The target is a PqqD family protein from Chloroflexota, possibly a single domain of it: MEAETLTPLRASLRRRLDVRFEPLPDGSAVLYDPVAETAYAISESAALVWELCDGAHTATAIGEELAAVYDAPADVIARDVAALLDRLLELGLLERAGRGTVS

The starting nanobody, numbered sequentially along its chain, is: EVQLVESGGGLVQPGGSLRLSCTTSTSLFYIREVGWYRQAPGKQRELVASIERGGITSYADSMKGRFTISRDNARNTVFLEMNNLTTEDTAVYYCNAKRPDWGGNVHDYWGQGTQVTVSS

Predicted structure:
């Protein structure tokens, strides 16, 4: 029986289509939520995670892709990705797209 | 580690054109900025043009609209289109990538360069 804390890690994550993304020269970005009428400054790593939330990546898949690109330990990357995704979900900026196939 | 491979250099007559390519081993998505630099014999390496991940470009003033930088994310390739070349454009051209590590420290990666020679 899977714990409920694993559900966000198994669902594909998708940016809300109405959230605007403005990249900045230093790699950071601003997200604008037109419903909440609120702008959020996000770090470069958060901006990368945001763009990977394309409806085709689970939280686990995002962490695995980043671990293949960066030299930092995979468990550190996974923990950081989980924290960044939790923040974006808490702000209401992500949706859960369909779950992975259960076989 | 980012490996960069430049190509497209060669010998060209004054007034001619060349397109340089820089192919990166890491997706351009993970690279903050790619730049073209050049170094003529006896001179310091100088910036020619750069392009950021978000698409913003910058050019050295001396290029005067003759050069165009662009990117193809699907091919992990950045281009420098050089038009109306003069003998003063003769140099080794280097591709540079600026990429942050996971801790946010920015590292520079360089290719080995491609020779451009403008000669009548």
């Amino acid at each position: 029986m899977e714990a409920e804390t694993l559900t966000p890690l198994r669902a594909s994550l998708r940016r809300r289509l109405d959230v605007r993304f403005e990249p900045l020269p230093d790699g950071s970005a601003v997200l604008y939520d037109p419903v909440a009428e609120t702008a959020y400054a996000i770090s470069e790593s958060a901006a990368l995670v945001w763009e990977l939330c394309d409806g085709a990546h689970t939280a686990t898949a995002i962490g695995e892709e980043l671990a293949a690109v960066y030299d930092a330990p995979a468990d550190v990357i996974a923990r950081d990705v989980a924290a960044l995704l939790d923040r974006l979900l808490e702000l209401g900026l992500l949706e859960r797209a369909g779950r992975g196939t259960v076989s | 580690e980012v490996q960069l491979v430049e190509s497209g250099g060669g010998l060209v007559q004054p007034g001619g054109s060349l397109r340089l390519s820089c192919t990166t081993s890491t997706s351009l998505f993970y690279i903050r900025e790619v730049g073209w630099y050049r170094q003529a014999p006896g001179k310091q390496r100088e910036l020619v043009a750069s392009i950021e991940r978000g698409g913003i470009t910058s050019y050295a003033d001396s290029m005067k609209g003759r050069f165009t930088i662009s990117r193809d994310n699907a091919r992990n390739t950045v281009f420098l289109e050089m038009n109306n070349l003069t003998t003063e454009d003769t140099a080794v051209y280097y591709c540079n990538a600026k990429r942050p590590d996971w801790g946010g420290n920015v590292h520079d990666y360089w290719g080995q360069g491609t020779q451009v020679t403008v000669s009548s």

All structures and binding outcomes here come from computation, not from experiment.

The first variant is T26F+R53N. Binder T26, in CDR1, has no steady target contact, while R53, in CDR2, forms a salt bridge with target E44. The variant ranks far lower than the starting design. Neither new side chain engages the target, and binder E52 loses its contact with target P25. Removing the charge pair with E44 is a likely cause.

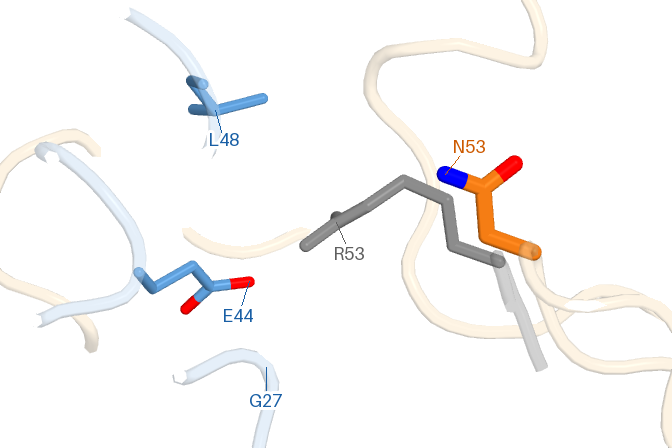
R53N near target G27, E44 and L48, with the old side chain in gray, the new one in orange and target residues in blue. Dashes in these pictures mark polar contacts in a single prediction; some don't hold up in repeat predictions, and the text doesn't count them.

In F29L+D101Y, the binder's CDR1 residue F29 lies against helical target residues L48, E51 and L52, and its CDR3 residue D101 only grazes target Y70. Predicted binding is much weaker, and the complex cannot be modelled confidently. Leucine may cover the two target leucines less well than a ring, though the bulky tyrosine could also interfere.

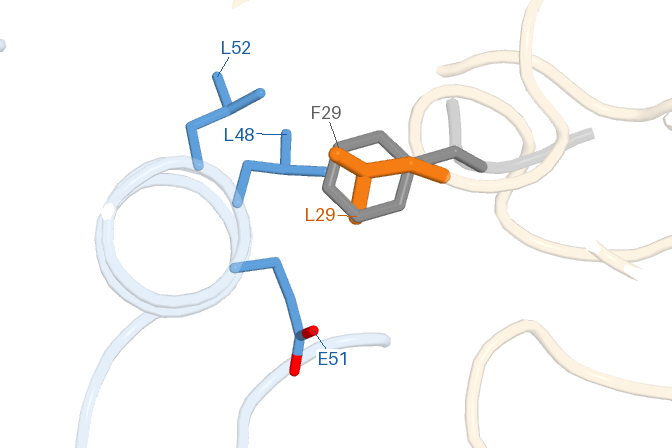
F29L beside target L48, E51 and L52.

R32K+D101L again changes the lightly engaged D101, along with CDR1 residue R32, which lies against target D26, hydrogen-bonds to its backbone and forms a salt bridge with target E44. The pair is predicted to be highly damaging. No reliable binding geometry emerges. Lysine keeps the charge but lacks the branched guanidinium group that may let arginine reach both partners.

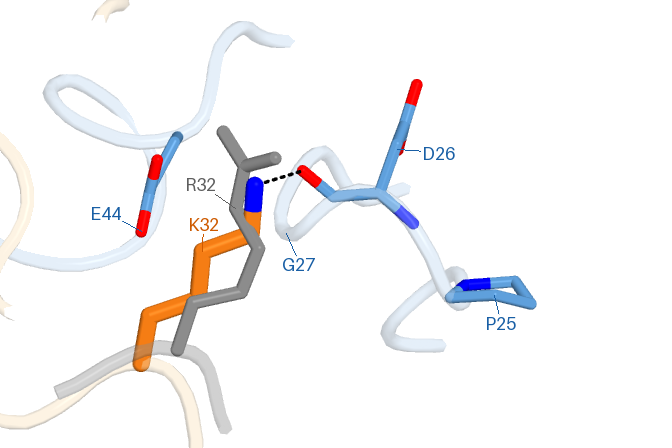
R32K among target P25, D26, G27 and E44.

R99H+D101Q alters CDR3, where R99 donates a hydrogen bond to the backbone of target V69 and D101 skims target Y70. This variant is a poorer predicted binder than the starting design. H99 rests against Y70 without the backbone bond, and Q101 remains marginal. The new ring contact apparently does not make up for what is lost.

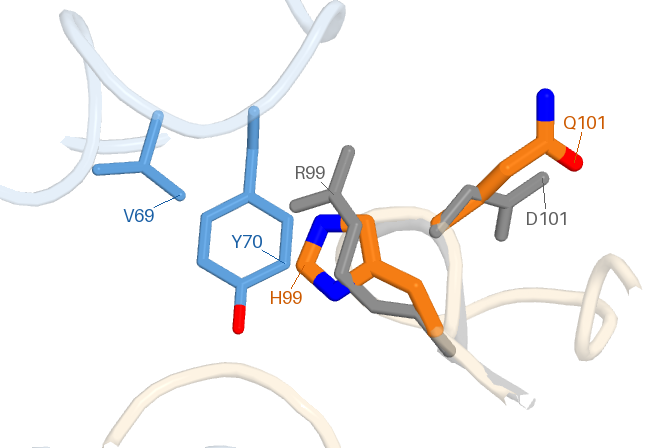
R99H+D101Q next to target V69 and Y70.

Y30T+G54P replaces a CDR1 tyrosine that hydrogen-bonds to target E65 and contacts E65, L66, V69 and Y70, together with a CDR2 glycine at the edge of target P23. It ranks lower. Binder P54 now meets P23, but T30 retains only V69 and Y70, and binder F29 loses target E51. Threonine is probably too short to span the tyrosine's site.

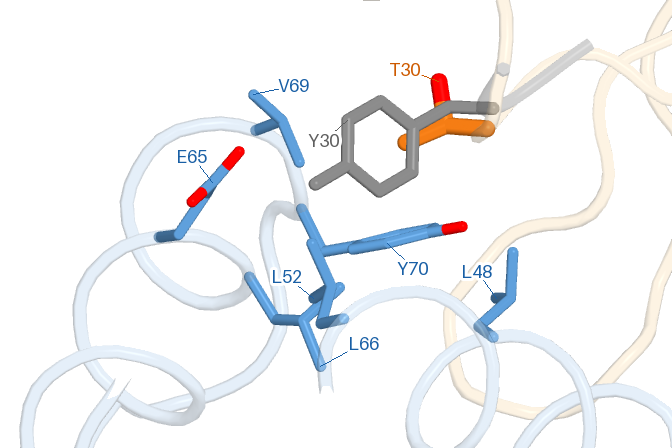
Y30T with target L48, L52, E65, L66, V69 and Y70.

F29Q+R32Y changes both the ring against target L48, E51 and L52 and the arginine linking target D26 and E44. The variant is predicted to bind far more weakly. Its placement on the target is uncertain. A polar amide should suit the leucines poorly and tyrosine cannot form the salt bridge, so either replacement could be responsible.

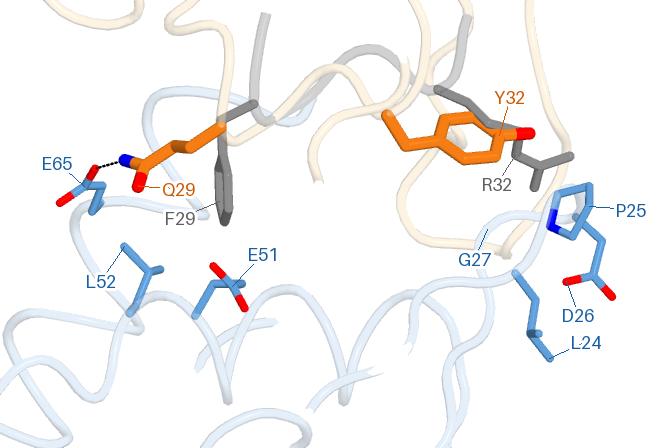
F29Q+R32Y with target L24, P25, D26, G27, E51, L52 and E65.

F29I+Y30H replaces the adjacent CDR1 aromatics, which together cover target L48, E51, L52, E65, L66, V69 and Y70. The result ranks far below the starting design. I29 keeps E51 and L52 but misses L48. H30 contacts V69 and Y70 and hydrogen-bonds to the latter, but gives up E65 and L66. The smaller side chains seem to leave this helical surface underfilled.

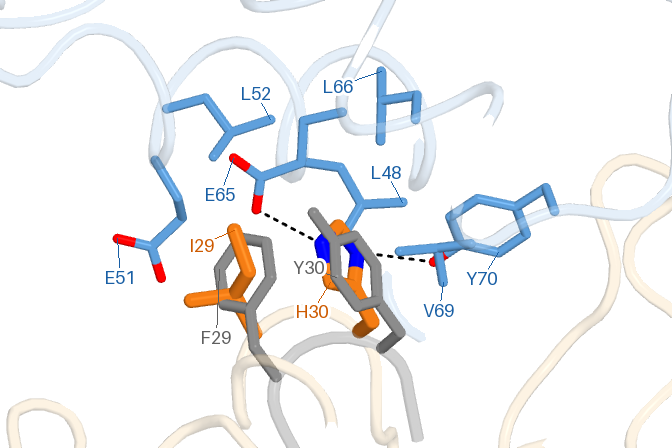
F29I+Y30H against target L48, E51, L52, E65, L66, V69 and Y70.

R53L+W102G replaces an arginine paired with target E44 and a CDR3 tryptophan that nestles among target S45, L66, Y70, A72, I77 and D80, hydrogen-bonding to D80. These replacements are predicted to be severely damaging. The model finds no dependable arrangement, plausibly because glycine empties the tryptophan's pocket while leucine removes a charge pair.

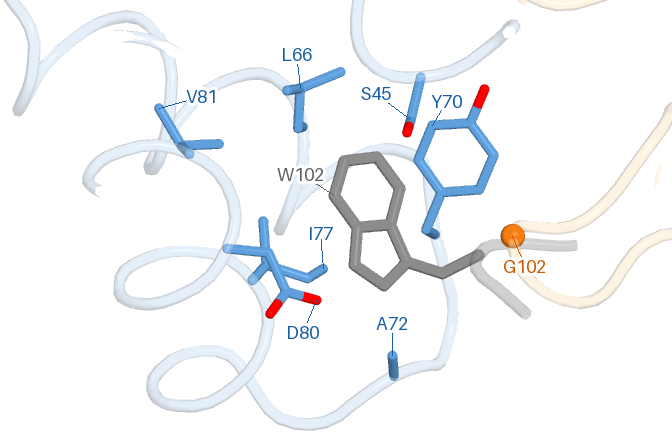
W102G, superimposed on the earlier design's pose, with target S45, L66, Y70, A72, I77, D80 and V81.

In E52L+R99F, binder E52 of CDR2 touches target P25, and binder R99 supplies the hydrogen bond to the backbone of target V69. The variant ranks higher and becomes the best design so far, so both replacements carry forward. Binder L52 keeps the P25 contact, while F99 trades the hydrogen bond for packing against V69 and Y70. Both offer nonpolar surface to largely nonpolar partners, and removing a glutamate near an acidic target may also help. Their separate contributions are unknown.

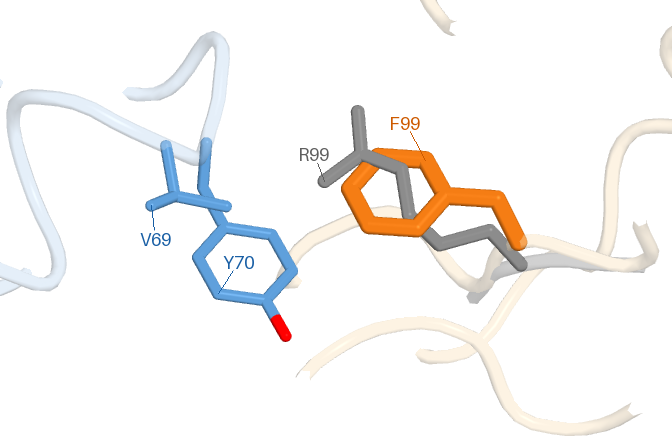
R99F beside target V69 and Y70.

T26D+P100E is made on this new background, where binder T26 brushes target V69 and P100, in CDR3, sits against target E44. It is predicted to bind more weakly than the best design so far. D26 of the binder makes no steady contact, and E100 still touches E44, placing two negative charges together. Repulsion is a likely reason, perhaps compounded by the loss of proline's rigidity.

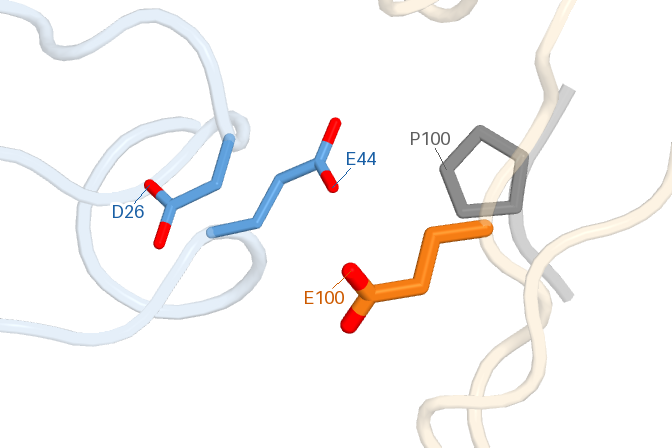
P100E near target D26 and E44.

G54W+I56A changes two CDR2 residues: G54 hardly reaches target P23, and I56 has no lasting target contact. The pair is predicted to be advantageous, and both replacements join E52L+R99F in the best design so far. W54 spreads across target F21, P23, A47 and E51, while A56 stays clear of the target. The indole probably helps by covering a mostly nonpolar patch between strand and helix, although it is not tested apart from I56A.

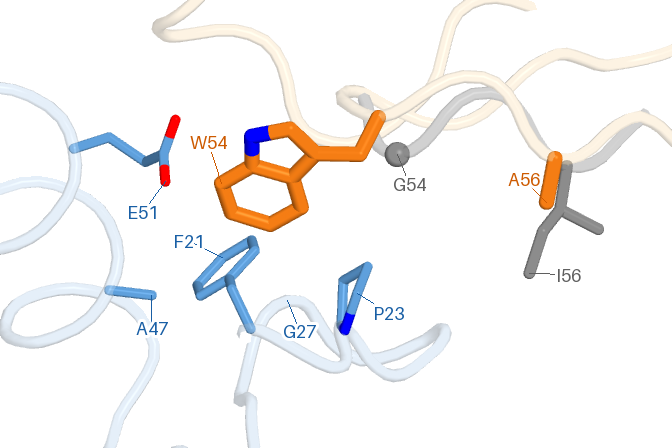
G54W+I56A with target F21, P23, G27, A47 and E51.

R32H+R53K replaces both binder arginines that pair with target E44. In the best design so far, R32 also hydrogen-bonds to the target's D26 backbone and contacts D26 and G27, and R53 leans on target L48. The variant ranks much lower. H32 only skirts target P25, D26 and G27, K53 pairs with target E51 instead, and binder Y30 gains a contact with L48. E44 loses both salt bridges, which suggests that a charge pair elsewhere is no substitute.

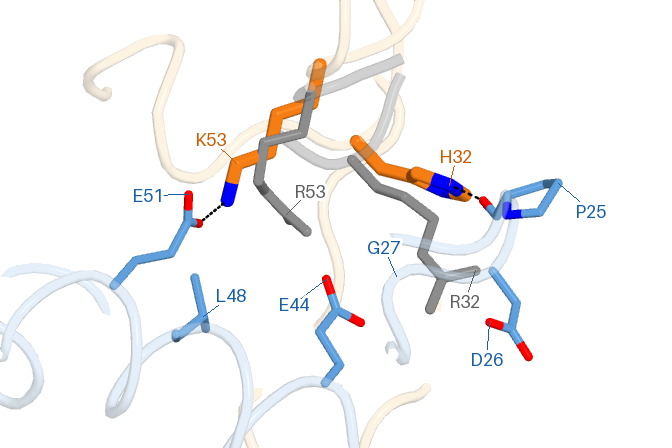
R32H+R53K with target P25, D26, G27, E44, L48 and E51.

F29K+W102L exchanges the phenylalanine on target L48, E51 and L52 and the tryptophan in the pocket beside target D80. It is a far poorer predicted binder. K29 leaves the phenylalanine's site for a salt bridge with target E65, and L102 keeps only target Y70 and I77, with no hydrogen bond to D80. The added charge pair seems unable to offset the lost packing.

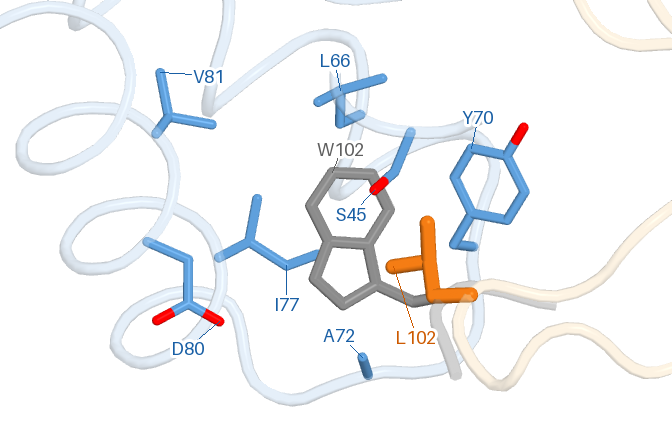
W102L among target S45, L66, Y70, A72, I77, D80 and V81.

F29Y+R53K makes conservative changes to the ring on target L48, E51 and L52 and to the arginine that engages target E44 and L48. Predicted binding is weaker than for the best design so far. Y29 hydrogen-bonds to the L48 backbone and still contacts L48 and E51, but loses target L52. K53 has only a faint contact with L48 and none with E44, and binder R32 loses target G27. Lysine again fails to reproduce arginine's salt bridge, and the added hydroxyl may shift the ring.

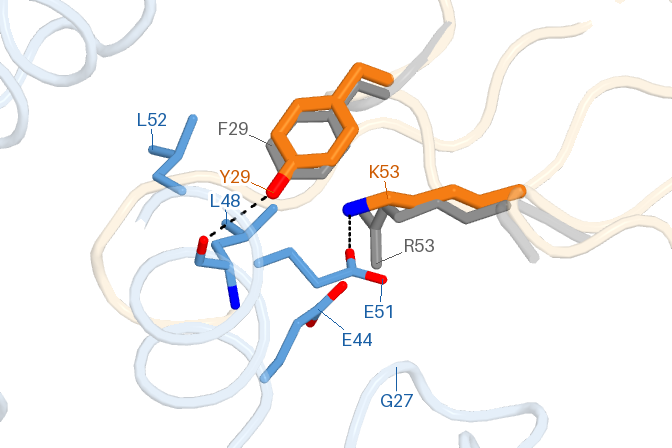
F29Y+R53K with target G27, E44, L48, E51 and L52.

F29R+F99H replaces two binder phenylalanines, one on target L48, E51 and L52 and the other on target V69 and Y70. The ranking falls sharply. R29 just reaches target L52, and H99 keeps only Y70. Binder Y30 also loses Y70, and R32 loses target G27. More polar side chains appear to suit these hydrophobic surfaces poorly, with effects spreading to other contacts.

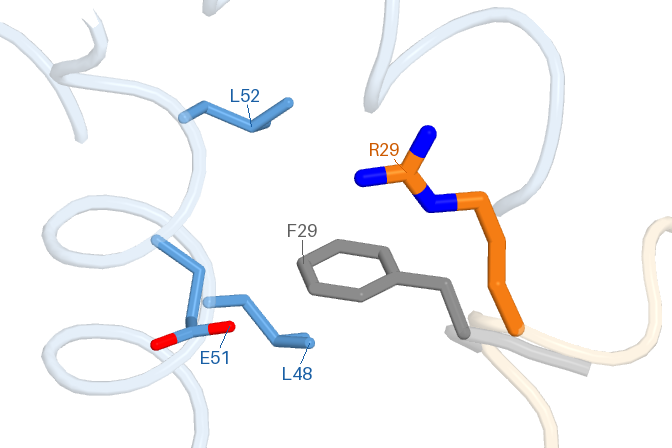
F29R beside target L48, E51 and L52.

F29I+P100E combines changes to the ring on target L48, E51 and L52 and the proline against target E44. This variant ranks lower than the best design so far. I29 retains only a slight contact with L48, and E100 again brings its negative charge close to E44. Binder R53 packs more closely with E44 and W102 gains target V81, but these gains probably cannot offset the lost ring and the repulsion.

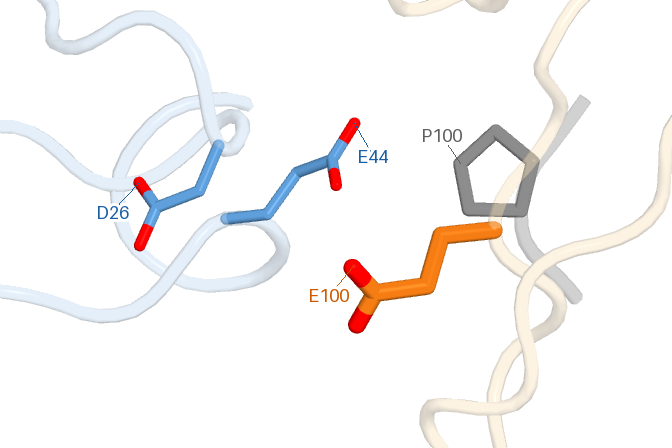
P100E with target D26 and E44.

The best design overall carries E52L+G54W+I56A+R99F. It ranks far higher than the starting design, and its interface is modelled with confidence. Its sequence is: EVQLVESGGGLVQPGGSLRLSCTTSTSLFYIREVGWYRQAPGKQRELVASILRWGATSYADSMKGRFTISRDNARNTVFLEMNNLTTEDTAVYYCNAKFPDWGGNVHDYWGQGTQVTVSS

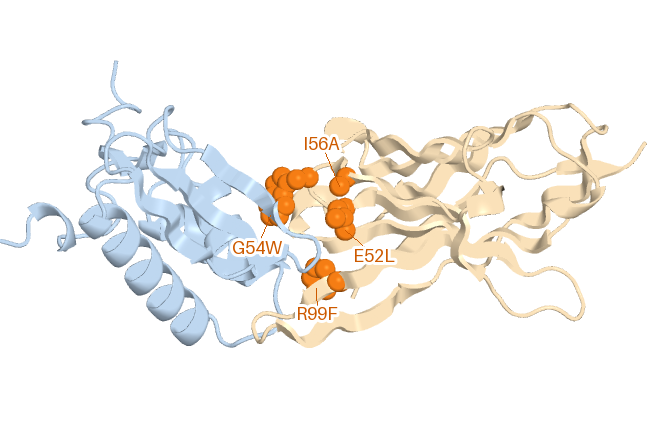
The final complex, with the target in pale blue, the binder in pale orange and side chains that differ from the start as orange spheres.

For this target, the predictions favor large hydrophobic side chains combined with arginines directed at target E44. Every variant changes two positions, so preferences for single residues remain inferences. In CDR1, the binder does best with F29 over target L48, E51 and L52, and with Y30 reaching from target E65 to Y70. In CDR3, W102 fills the pocket lined by target L66, Y70, A72 and I77 and hydrogen-bonds to D80. Binder R32 and R53 both pair with E44, and R32 also holds the backbone of target D26. The predicted gains come with nonpolar residues around this core: binder L52 on target P25, W54 on target F21, P23, A47 and E51, and F99 on target V69 and Y70.

The predictions disfavor smaller or more polar residues at binder positions 29, 30 and 102, histidine at 99, and replacing either arginine, even with lysine. They also favor keeping binder P100 over placing an acidic side chain beside target E44.